# An antibody Fv against DNA polymerase III subunit epsilon

The starting design is an antibody Fv set against a strand edge and the neighbouring helices of DNA polymerase III subunit epsilon from Alphaproteobacteria.

Target sequence: MKRMWAVDVEGNGATPPEIIELGIVEMDGLRLTGRVKHWQFRPELEITPIVSRIHGITNEDVADAPPFDDVVDDILLWLEEAPIVGHNVRVELESLSKVLPGWKPAAAYDTLKVARRLLPYQEKFGLEPLGEALGLKDAASKAVGGGAAHSAPYDAAMSAILLERLLTPLSVTERDSVLMDADIINVRQGSLL

Starting design: VH: EVQLVESGGGLVQPGGSLRLSCAASGFTVSNYAMHWVRQAPGKGLEWVAYIIGDGYIQYYADSVKGRFTISADTSKNTAYLQMNSLRAEDTAVYYCARGIVETKNTQELSLVMAYWGQGTLVTVSS VL: DIQMTQSPSSLSASVGDRVTITCRASQSIRHFLAWYQQKPGKAPKLLIYSASKLQSGVPSRFSGSRSGTDFTLTISSLQPEDFATYYCQQDDSTPFTFGQGTKVEIK

Modelled complex:
Amino acid sequence: MKRMWAVDVEGNGATPPEIIELGIVEMDGLRLTGRVKHWQFRPELEITPIVSRIHGITNEDVADAPPFDDVVDDILLWLEEAPIVGHNVRVELESLSKVLPGWKPAAAYDTLKVARRLLPYQEKFGLEPLGEALGLKDAASKAVGGGAAHSAPYDAAMSAILLERLLTPLSVTERDSVLMDADIINVRQGSLL
Amino acid sequence: EVQLVESGGGLVQPGGSLRLSCAASGFTVSNYAMHWVRQAPGKGLEWVAYIIGDGYIQYYADSVKGRFTISADTSKNTAYLQMNSLRAEDTAVYYCARGIVETKNTQELSLVMAYWGQGTLVTVSS
Amino acid sequence: DIQMTQSPSSLSASVGDRVTITCRASQSIRHFLAWYQQKPGKAPKLLIYSASKLQSGVPSRFSGSRSGTDFTLTISSLQPEDFATYYCQQDDSTPFTFGQGTKVEIK
Repeated sequence: MKRMWAVDVEGNGATPPEIIELGIVEMDGLRLTGRVKHWQFRPELEITPIVSRIHGITNEDVADAPPFDDVVDDILLWLEEAPIVGHNVRVELESLSKVLPGWKPAAAYDTLKVARRLLPYQEKFGLEPLGEALGLKDAASKAVGGGAAHSAPYDAAMSAILLERLLTPLSVTERDSVLMDADIINVRQGSLL
Repeated sequence: EVQLVESGGGLVQPGGSLRLSCAASGFTVSNYAMHWVRQAPGKGLEWVAYIIGDGYIQYYADSVKGRFTISADTSKNTAYLQMNSLRAEDTAVYYCARGIVETKNTQELSLVMAYWGQGTLVTVSS
Repeated sequence: DIQMTQSPSSLSASVGDRVTITCRASQSIRHFLAWYQQKPGKAPKLLIYSASKLQSGVPSRFSGSRSGTDFTLTISSLQPEDFATYYCQQDDSTPFTFGQGTKVEIK
């Protein structure tokens, strides 16, 4: 299996932000397997009203959740060194790297970069607008048991489905080229090395 | 209450076809992984296939690829296994099973088979 | 395909004994290992998933552990209702292969 994890995190809106939600969706190459893992965490600082309005998570929703530090080993067990996939995935990579000691994913593929390369006439590149334009919302909801937009598992599934939809028409060689360009960890050195 | 009831088993000749049904209650089939697992008489368990949603995600064992098709009909809350080009080695009790394990603040949509039906017997014999 | 090798194929034990069943994967399956119990004429019942996590409603005398590609199901104090055949299964990658089973008989 060529396992990858599509990932999405949500924060409490503090400075610096604390992760309150993590969703991961398993991929085997470009195919979803249907395996989904979802965590919620109680932050030290309360969730601000602004971000709560955006993602729909309240302080009451996470009042009984464990703090992040209690679950680090479980998260590391699931992620290991598998590549991650996400829309503007630098956010996830940086957020998780600060709180997961020793975590080093083999690659981080940014679906925003993939979309910008493959959809040159597209006007909006946000995850939800792309999902609507390409008709992916129903598939993303079903992939996570009926979840809605702005939940971490749903947004992770949408990123995975977006990647699958955009790369499936390409040859294996073209897919490899697009993924190399989208990888924010392993900077491509084809022009120099 | 979660319940799974298989039906459609019976005697069929080699090369024939049969459709198994898994009628579900207590949950909506399109929201879960639905599996078929078979057990030949006196033998161990063999995973056959799973489906998620109304067919968005499907996987098959190599022994049945191209011959069997898993599907789901949300309006009837039923999963199906269409079995074509049947062989003697397909003789088994066929179980359907549902995935998912839930916890309060941590969820896992797992491919582990947590709920099982009681099975339906398929006999392929001339 | 990932082969799952169970041992022993059968065992006899008395009520109150500690019983250990092992399962070896032919390659790394990480923590994606489940244990099932099956009684004659019945469907399998999930006991353990993710190598060591106890399914809801399963007695705490059942436990699972992992060492590399070796997995162990332990019944700490065998009860009369634990007479059954036990199967391991990997759910790391398709096909989701089962071990050949271990029959536990009560003396």

Numbering is sequential along each chain. Heavy-chain CDR-H3 pairs its backbone with target V36, H38 and Q40, while CDR-H2 covers target R31 to G34 and reaches the helix bearing A139 and K142. The light-chain loops meet target R3, R35 and the patch around W78. All structures and effects on binding here are computed, not measured.

## The light-chain rim

Light-chain S93G appears neutral for predicted binding, and the starting design remains the reference, the best design so far. Glycine gives up this CDR-L3 position's contact with target M1, which suggests that the contact contributes little.

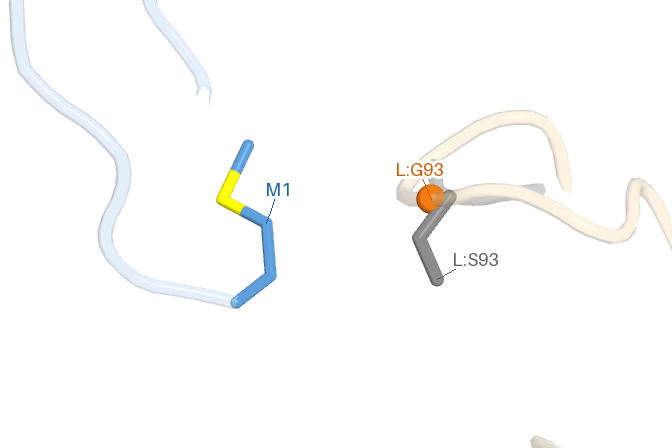
Light-chain S93G beside target M1, with the old side chain gray, the new residue orange and the target blue. Only one of the repeated predictions is pictured each time, with dashes for its possible hydrogen bonds; the text follows the consensus of the predictions, so the two can differ.

The candidate with heavy-chain N31S+K104N and light-chain R30L+H31Y is predicted to bind about as well as the reference. Salt bridges disappear between heavy-chain 104 and target D64, and between light-chain 30 and target E80. Light-chain Y31 retains target L77 but leaves W78. Those salt bridges look dispensable, although the mutations could offset one another.

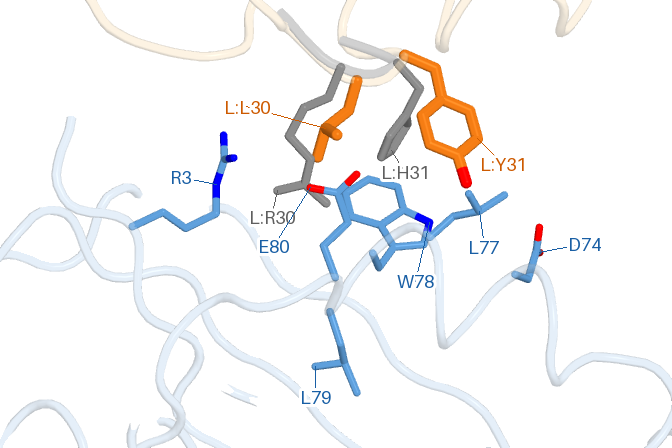
Light-chain R30L+H31Y near target R3, L77, W78 and E80.

## The strand edge and flanking loops

Heavy-chain Q58I+L109Y yields a tighter predicted binder, which becomes the reference. Both positions keep their backbone hydrogen bonds, to target R31 and V36 respectively. In CDR-H3, leucine rested only against target V36; the longer tyrosine also reaches V144 and G145 and hydrogen-bonds to the V144 backbone. That reach may explain the gain, though both mutations arrive together.

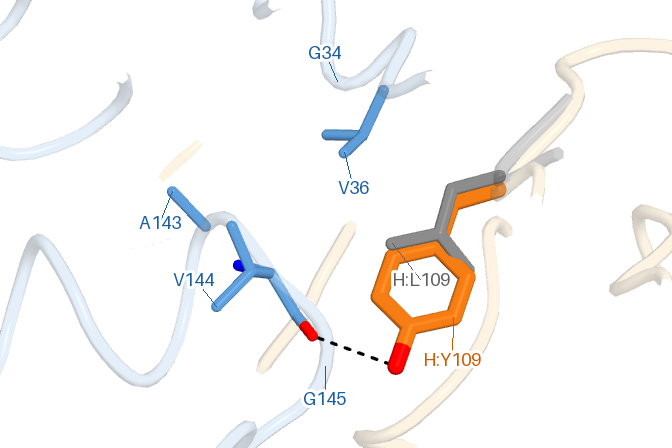
Heavy-chain L109Y among target V36, V144 and G145.

Heavy-chain I57F with light-chain R30V+K53Y+S93G appears to compromise predicted binding severely. Heavy-chain F57 trades target T33 for G34 and A143, and its neighbour I58 loses the backbone bond to target R31. Light-chain V30 cannot form the salt bridge to target E80, while light-chain Y53 gains a hydrogen bond to target D74. Since losing the E80 bridge is tolerated earlier, a disturbed CDR-H2 is a plausible but unproven cause.

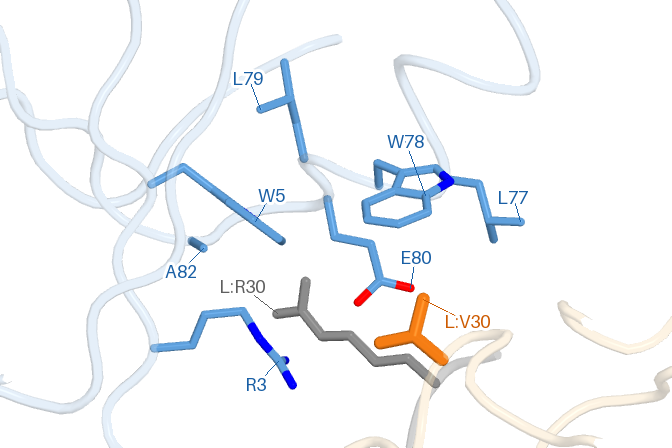
Light-chain R30V near target R3, W78 and E80.

Built from the reference, the heavy-chain Y109Q candidate is modelled as neither stronger nor weaker. Glutamine stays paired with target V36 but leaves V144 and G145, while heavy-chain N105 and Q107 find hydrogen bonds to target H38 and S151 respectively. Either these compensate, or the tyrosine's reach matters less than it seemed.

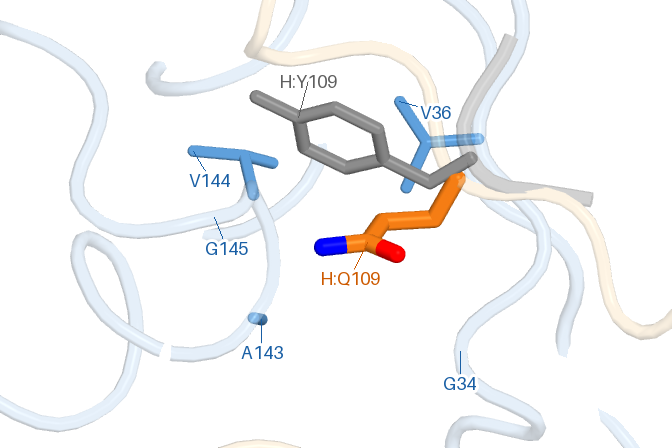
Heavy-chain Y109Q with target V36, V144 and G145.

Heavy-chain Y59Q with light-chain F32Y yields a much looser predicted binder. Heavy-chain Y59 lies against target R31 and T33 and hydrogen-bonds to the L32 backbone; glutamine only grazes R31. Light-chain Y32 keeps target R35 and W78 and adds R3, although light-chain D92 loses its backbone bond there. Losing the ring over the target loop may be the main cost, but neither mutation is tested alone.

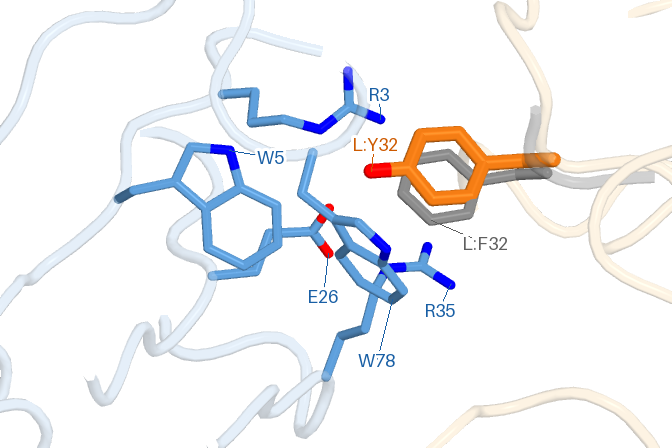
Light-chain F32Y among target R3, R35 and W78.

## The helical patches and target arginines

Heavy-chain Y56V appears to boost predicted binding and is carried forward. The CDR-H2 tyrosine touched target A139 and I161 and hydrogen-bonded to E164. Valine gives up I161 and E164 and sits against A139 and K142. A compact nonpolar group may suit this helix surface, and the lost hydrogen bond may have barely repaid the cost of shedding water.

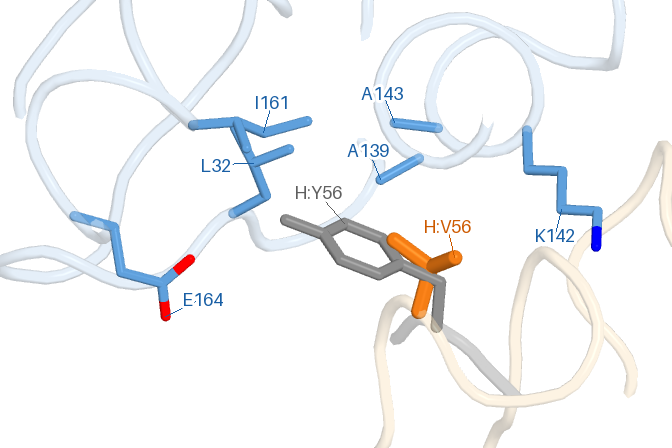
Heavy-chain Y56V near target A139, K142, I161 and E164.

The candidate combining heavy-chain T106S and light-chain D92N is predicted to match the reference. Heavy-chain 106 shifts from target K37 to W39. Light-chain N92 replaces the salt bridge to target R3 with a hydrogen bond and keeps its backbone bond to R3, though not to R35. A neutral polar partner seems sufficient here.

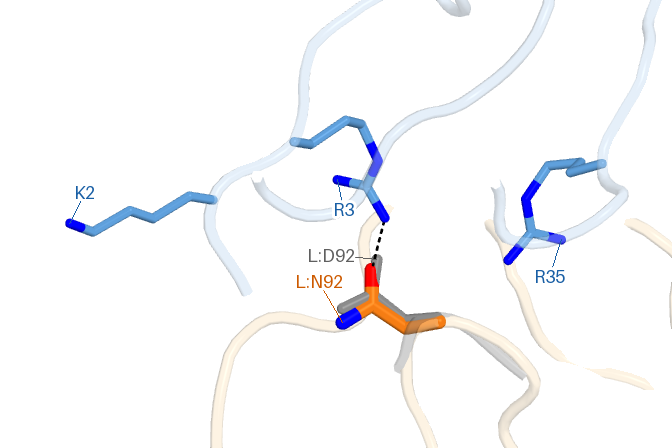
Light-chain D92N beside target K2, R3 and R35.

Heavy-chain I52L+K104G+Q107Y with light-chain H31F yields a tighter modelled binder, and all four mutations enter the reference. Heavy-chain Y107 adds side-chain contact with target H38 to the existing backbone pairing. Heavy-chain L52 still meets target G34, and light-chain F31 still covers target L77 and W78. Heavy-chain 104 has no persistent contact before or after this step. Better nonpolar packing or a more easily turned CDR-H3 could help, but their shares cannot be separated.

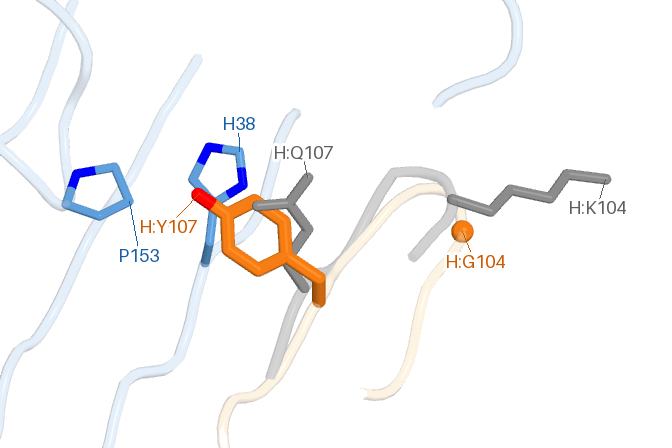
Heavy-chain Q107Y+K104G with target H38 and P153.

Light-chain F31Y+D91T appears to weaken predicted binding sharply. Light-chain T91 keeps the backbone bond to target R35 but loses the salt bridge. Light-chain Y31 adds a hydrogen bond to target W78, while its neighbour R30 loses its bonds to the target L77 and W78 backbone. Tyrosine at light-chain 31 is tolerated in an earlier combination, so the missing charge is the likelier cause.

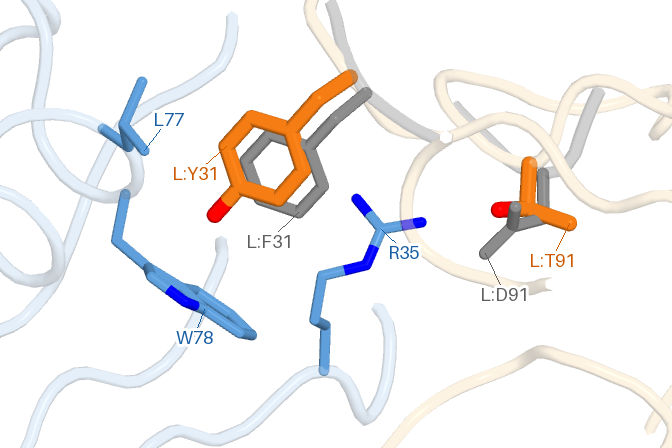
Light-chain F31Y+D91T near target R35, L77 and W78.

## Along CDR-H3 and CDR-H2

The heavy-chain D54N+N105S candidate is computed to bind about as strongly as the reference. Heavy-chain N54 loses the salt bridge to target K142, apparently at little cost. Heavy-chain S105 preserves both the contact with target A65 and the pairing with Q40, which uses backbone atoms rather than the side chain.

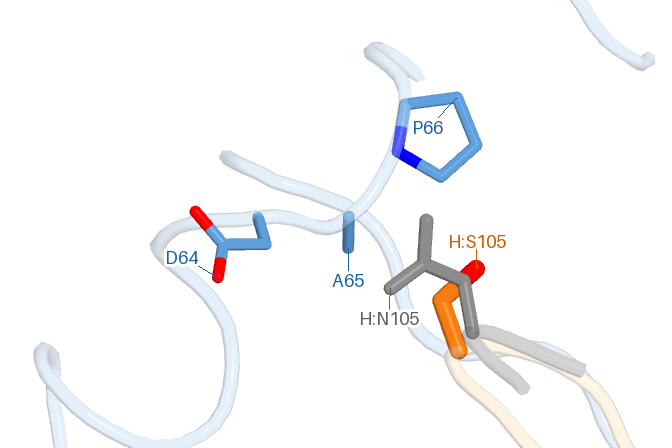
Heavy-chain N105S beside target D64, A65 and P66.

Heavy-chain N31K+V56F+Y109M with light-chain R30S yields a binder predicted to be equivalent to the reference. Heavy-chain F56 adds target A143 and I161, while heavy-chain M109 keeps target V36 and V144 but drops G145. Light-chain S30 hydrogen-bonds to target E80, and the salt bridges to target E80 and K142 disappear. Gains and losses may balance; a small residue at heavy-chain 56 is evidently not obligatory.

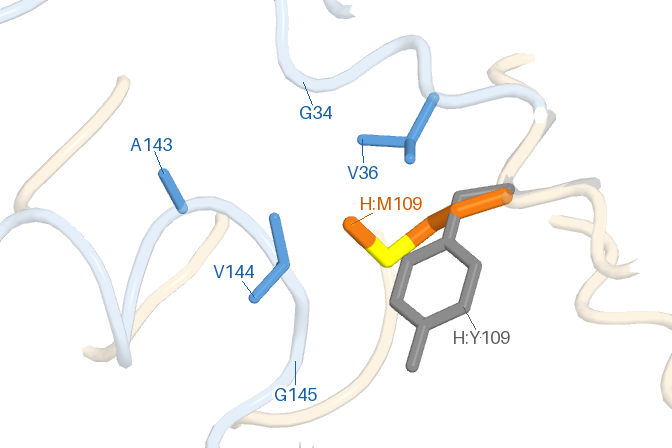
Heavy-chain Y109M among target V36, V144 and G145.

Heavy-chain E108Q appears neutral in the prediction. Glutamine lies against target K37 and W78 as glutamate does, but without the salt bridge to K37. The side chain's shape seems to matter more than its charge.

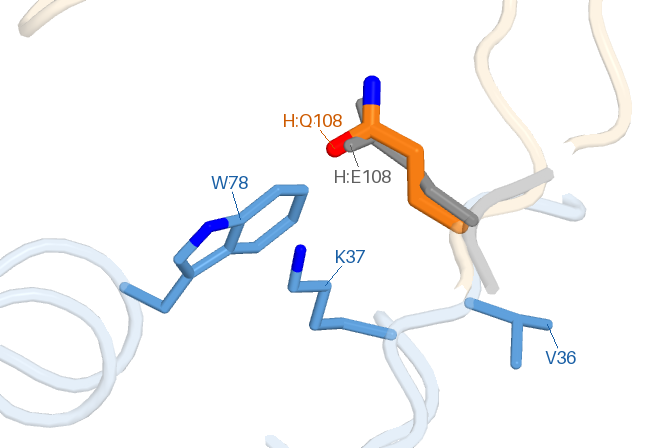
Heavy-chain E108Q beside target K37 and W78.

The heavy-chain Y109R candidate is expected to be neither stronger nor weaker than the reference. Arginine retains the pairing with target V36 and contact with V144, exchanging the hydrogen bond to V144 for bonds to the G34 and A143 backbone. Unlike side chains may be tolerated here because all preserve the strand pairing.

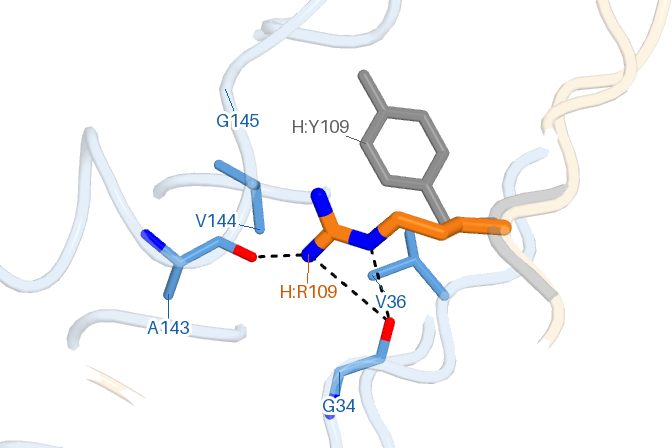
Heavy-chain Y109R with target G34, V36, A143 and V144.

Heavy-chain Y107F yields a binder on a par with the reference in predicted affinity. Phenylalanine keeps both the backbone pairing and the packing with target H38, and also touches P153. The tyrosine hydroxyl appears unnecessary.

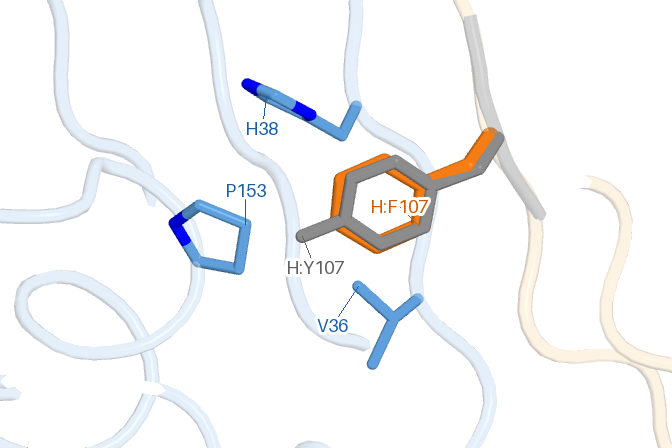
Heavy-chain Y107F near target V36, H38 and P153.

Heavy-chain T106A+Y107N appears to leave predicted binding unchanged. Alanine still touches target W39, and asparagine holds the backbone bond to target H38 while losing the ring's packing. This argues against crediting the earlier four-mutation gain to heavy-chain Y107 alone.

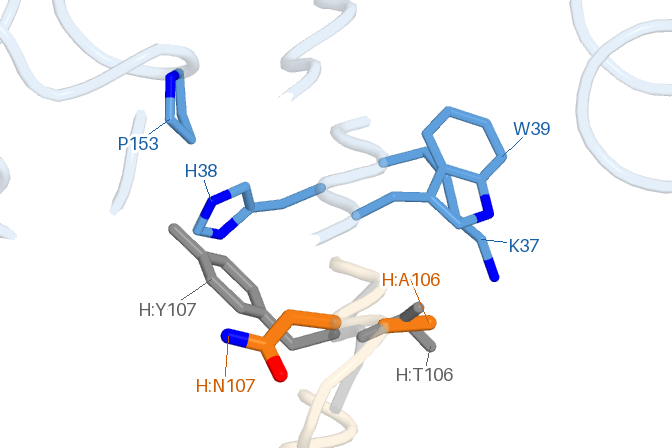
Heavy-chain T106A+Y107N along target K37, H38 and W39.

The heavy-chain V56Y+Y59F+N105D+E108D candidate is a weaker predicted binder than the reference. In CDR-H2, Y56 reverses a favorable mutation, and F59 lacks the hydroxyl that bonds to the target L32 backbone. In CDR-H3, D105 loses target Q40 and A65, perhaps repelled by nearby D64. The shorter heavy-chain D108 leaves target W78 and bonds to the H38 backbone, which no longer pairs with heavy-chain Y107. Any of these changes could contribute.

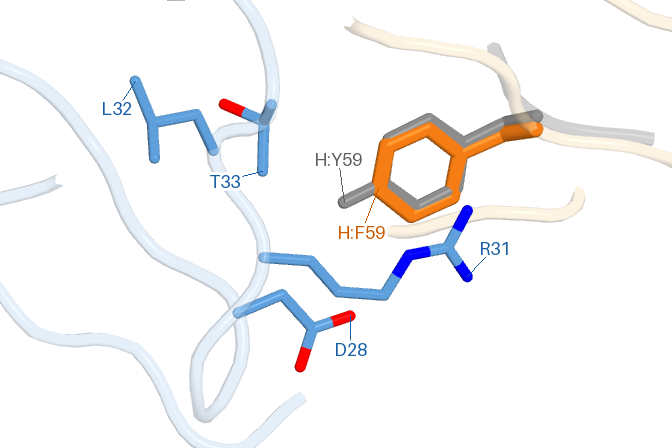
Heavy-chain Y59F beside target R31, L32 and T33.

## The whole interface

The best design carries heavy-chain I52L+Y56V+Q58I+K104G+Q107Y+L109Y and light-chain H31F. It is predicted to bind far better than the starting design, with a confidently modelled interface.

Final design: VH: EVQLVESGGGLVQPGGSLRLSCAASGFTVSNYAMHWVRQAPGKGLEWVAYILGDGVIIYYADSVKGRFTISADTSKNTAYLQMNSLRAEDTAVYYCARGIVETGNTYEYSLVMAYWGQGTLVTVSS VL: DIQMTQSPSSLSASVGDRVTITCRASQSIRFFLAWYQQKPGKAPKLLIYSASKLQSGVPSRFSGSRSGTDFTLTISSLQPEDFATYYCQQDDSTPFTFGQGTKVEIK

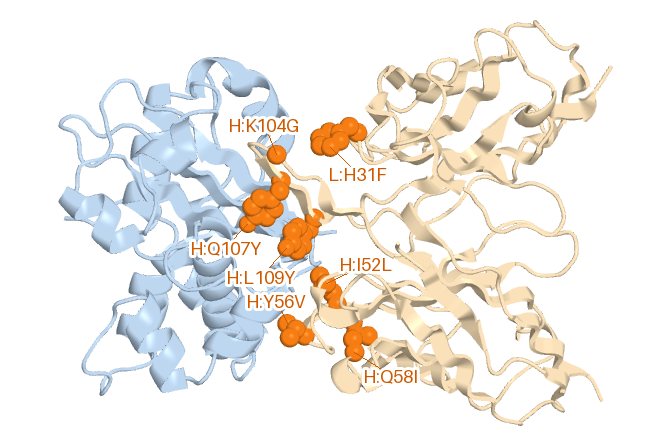
The final complex, with the target pale blue, the binder pale orange and side chains that differ from the start as orange spheres.

The predictions favor a CDR-H3 whose backbone at heavy-chain 105, 107 and 109 pairs with target Q40, H38 and V36. Side chains there have latitude: asparagine or serine at 105, aromatics or asparagine at 107, and tyrosine, glutamine, methionine or arginine at 109.

In CDR-H2, they favor valine over tyrosine at heavy-chain 56, the only gain isolated to one mutation, and keeping heavy-chain I57, I58 and Y59 along the target loop from R31 to T33. On the light-chain side, they favor F31 and F32 against target W78, an acidic residue at light-chain 91 for target R35, and aspartate or asparagine at light-chain 92 for target R3.

Salt bridges to target R3, K37, D64, E80 and K142 appear negotiable. The changes to avoid, each inferred from combined mutations, are added bulk at heavy-chain 57, loss of the tyrosine at heavy-chain 59, aspartate at heavy-chain 105, and removal of the charge facing target R35.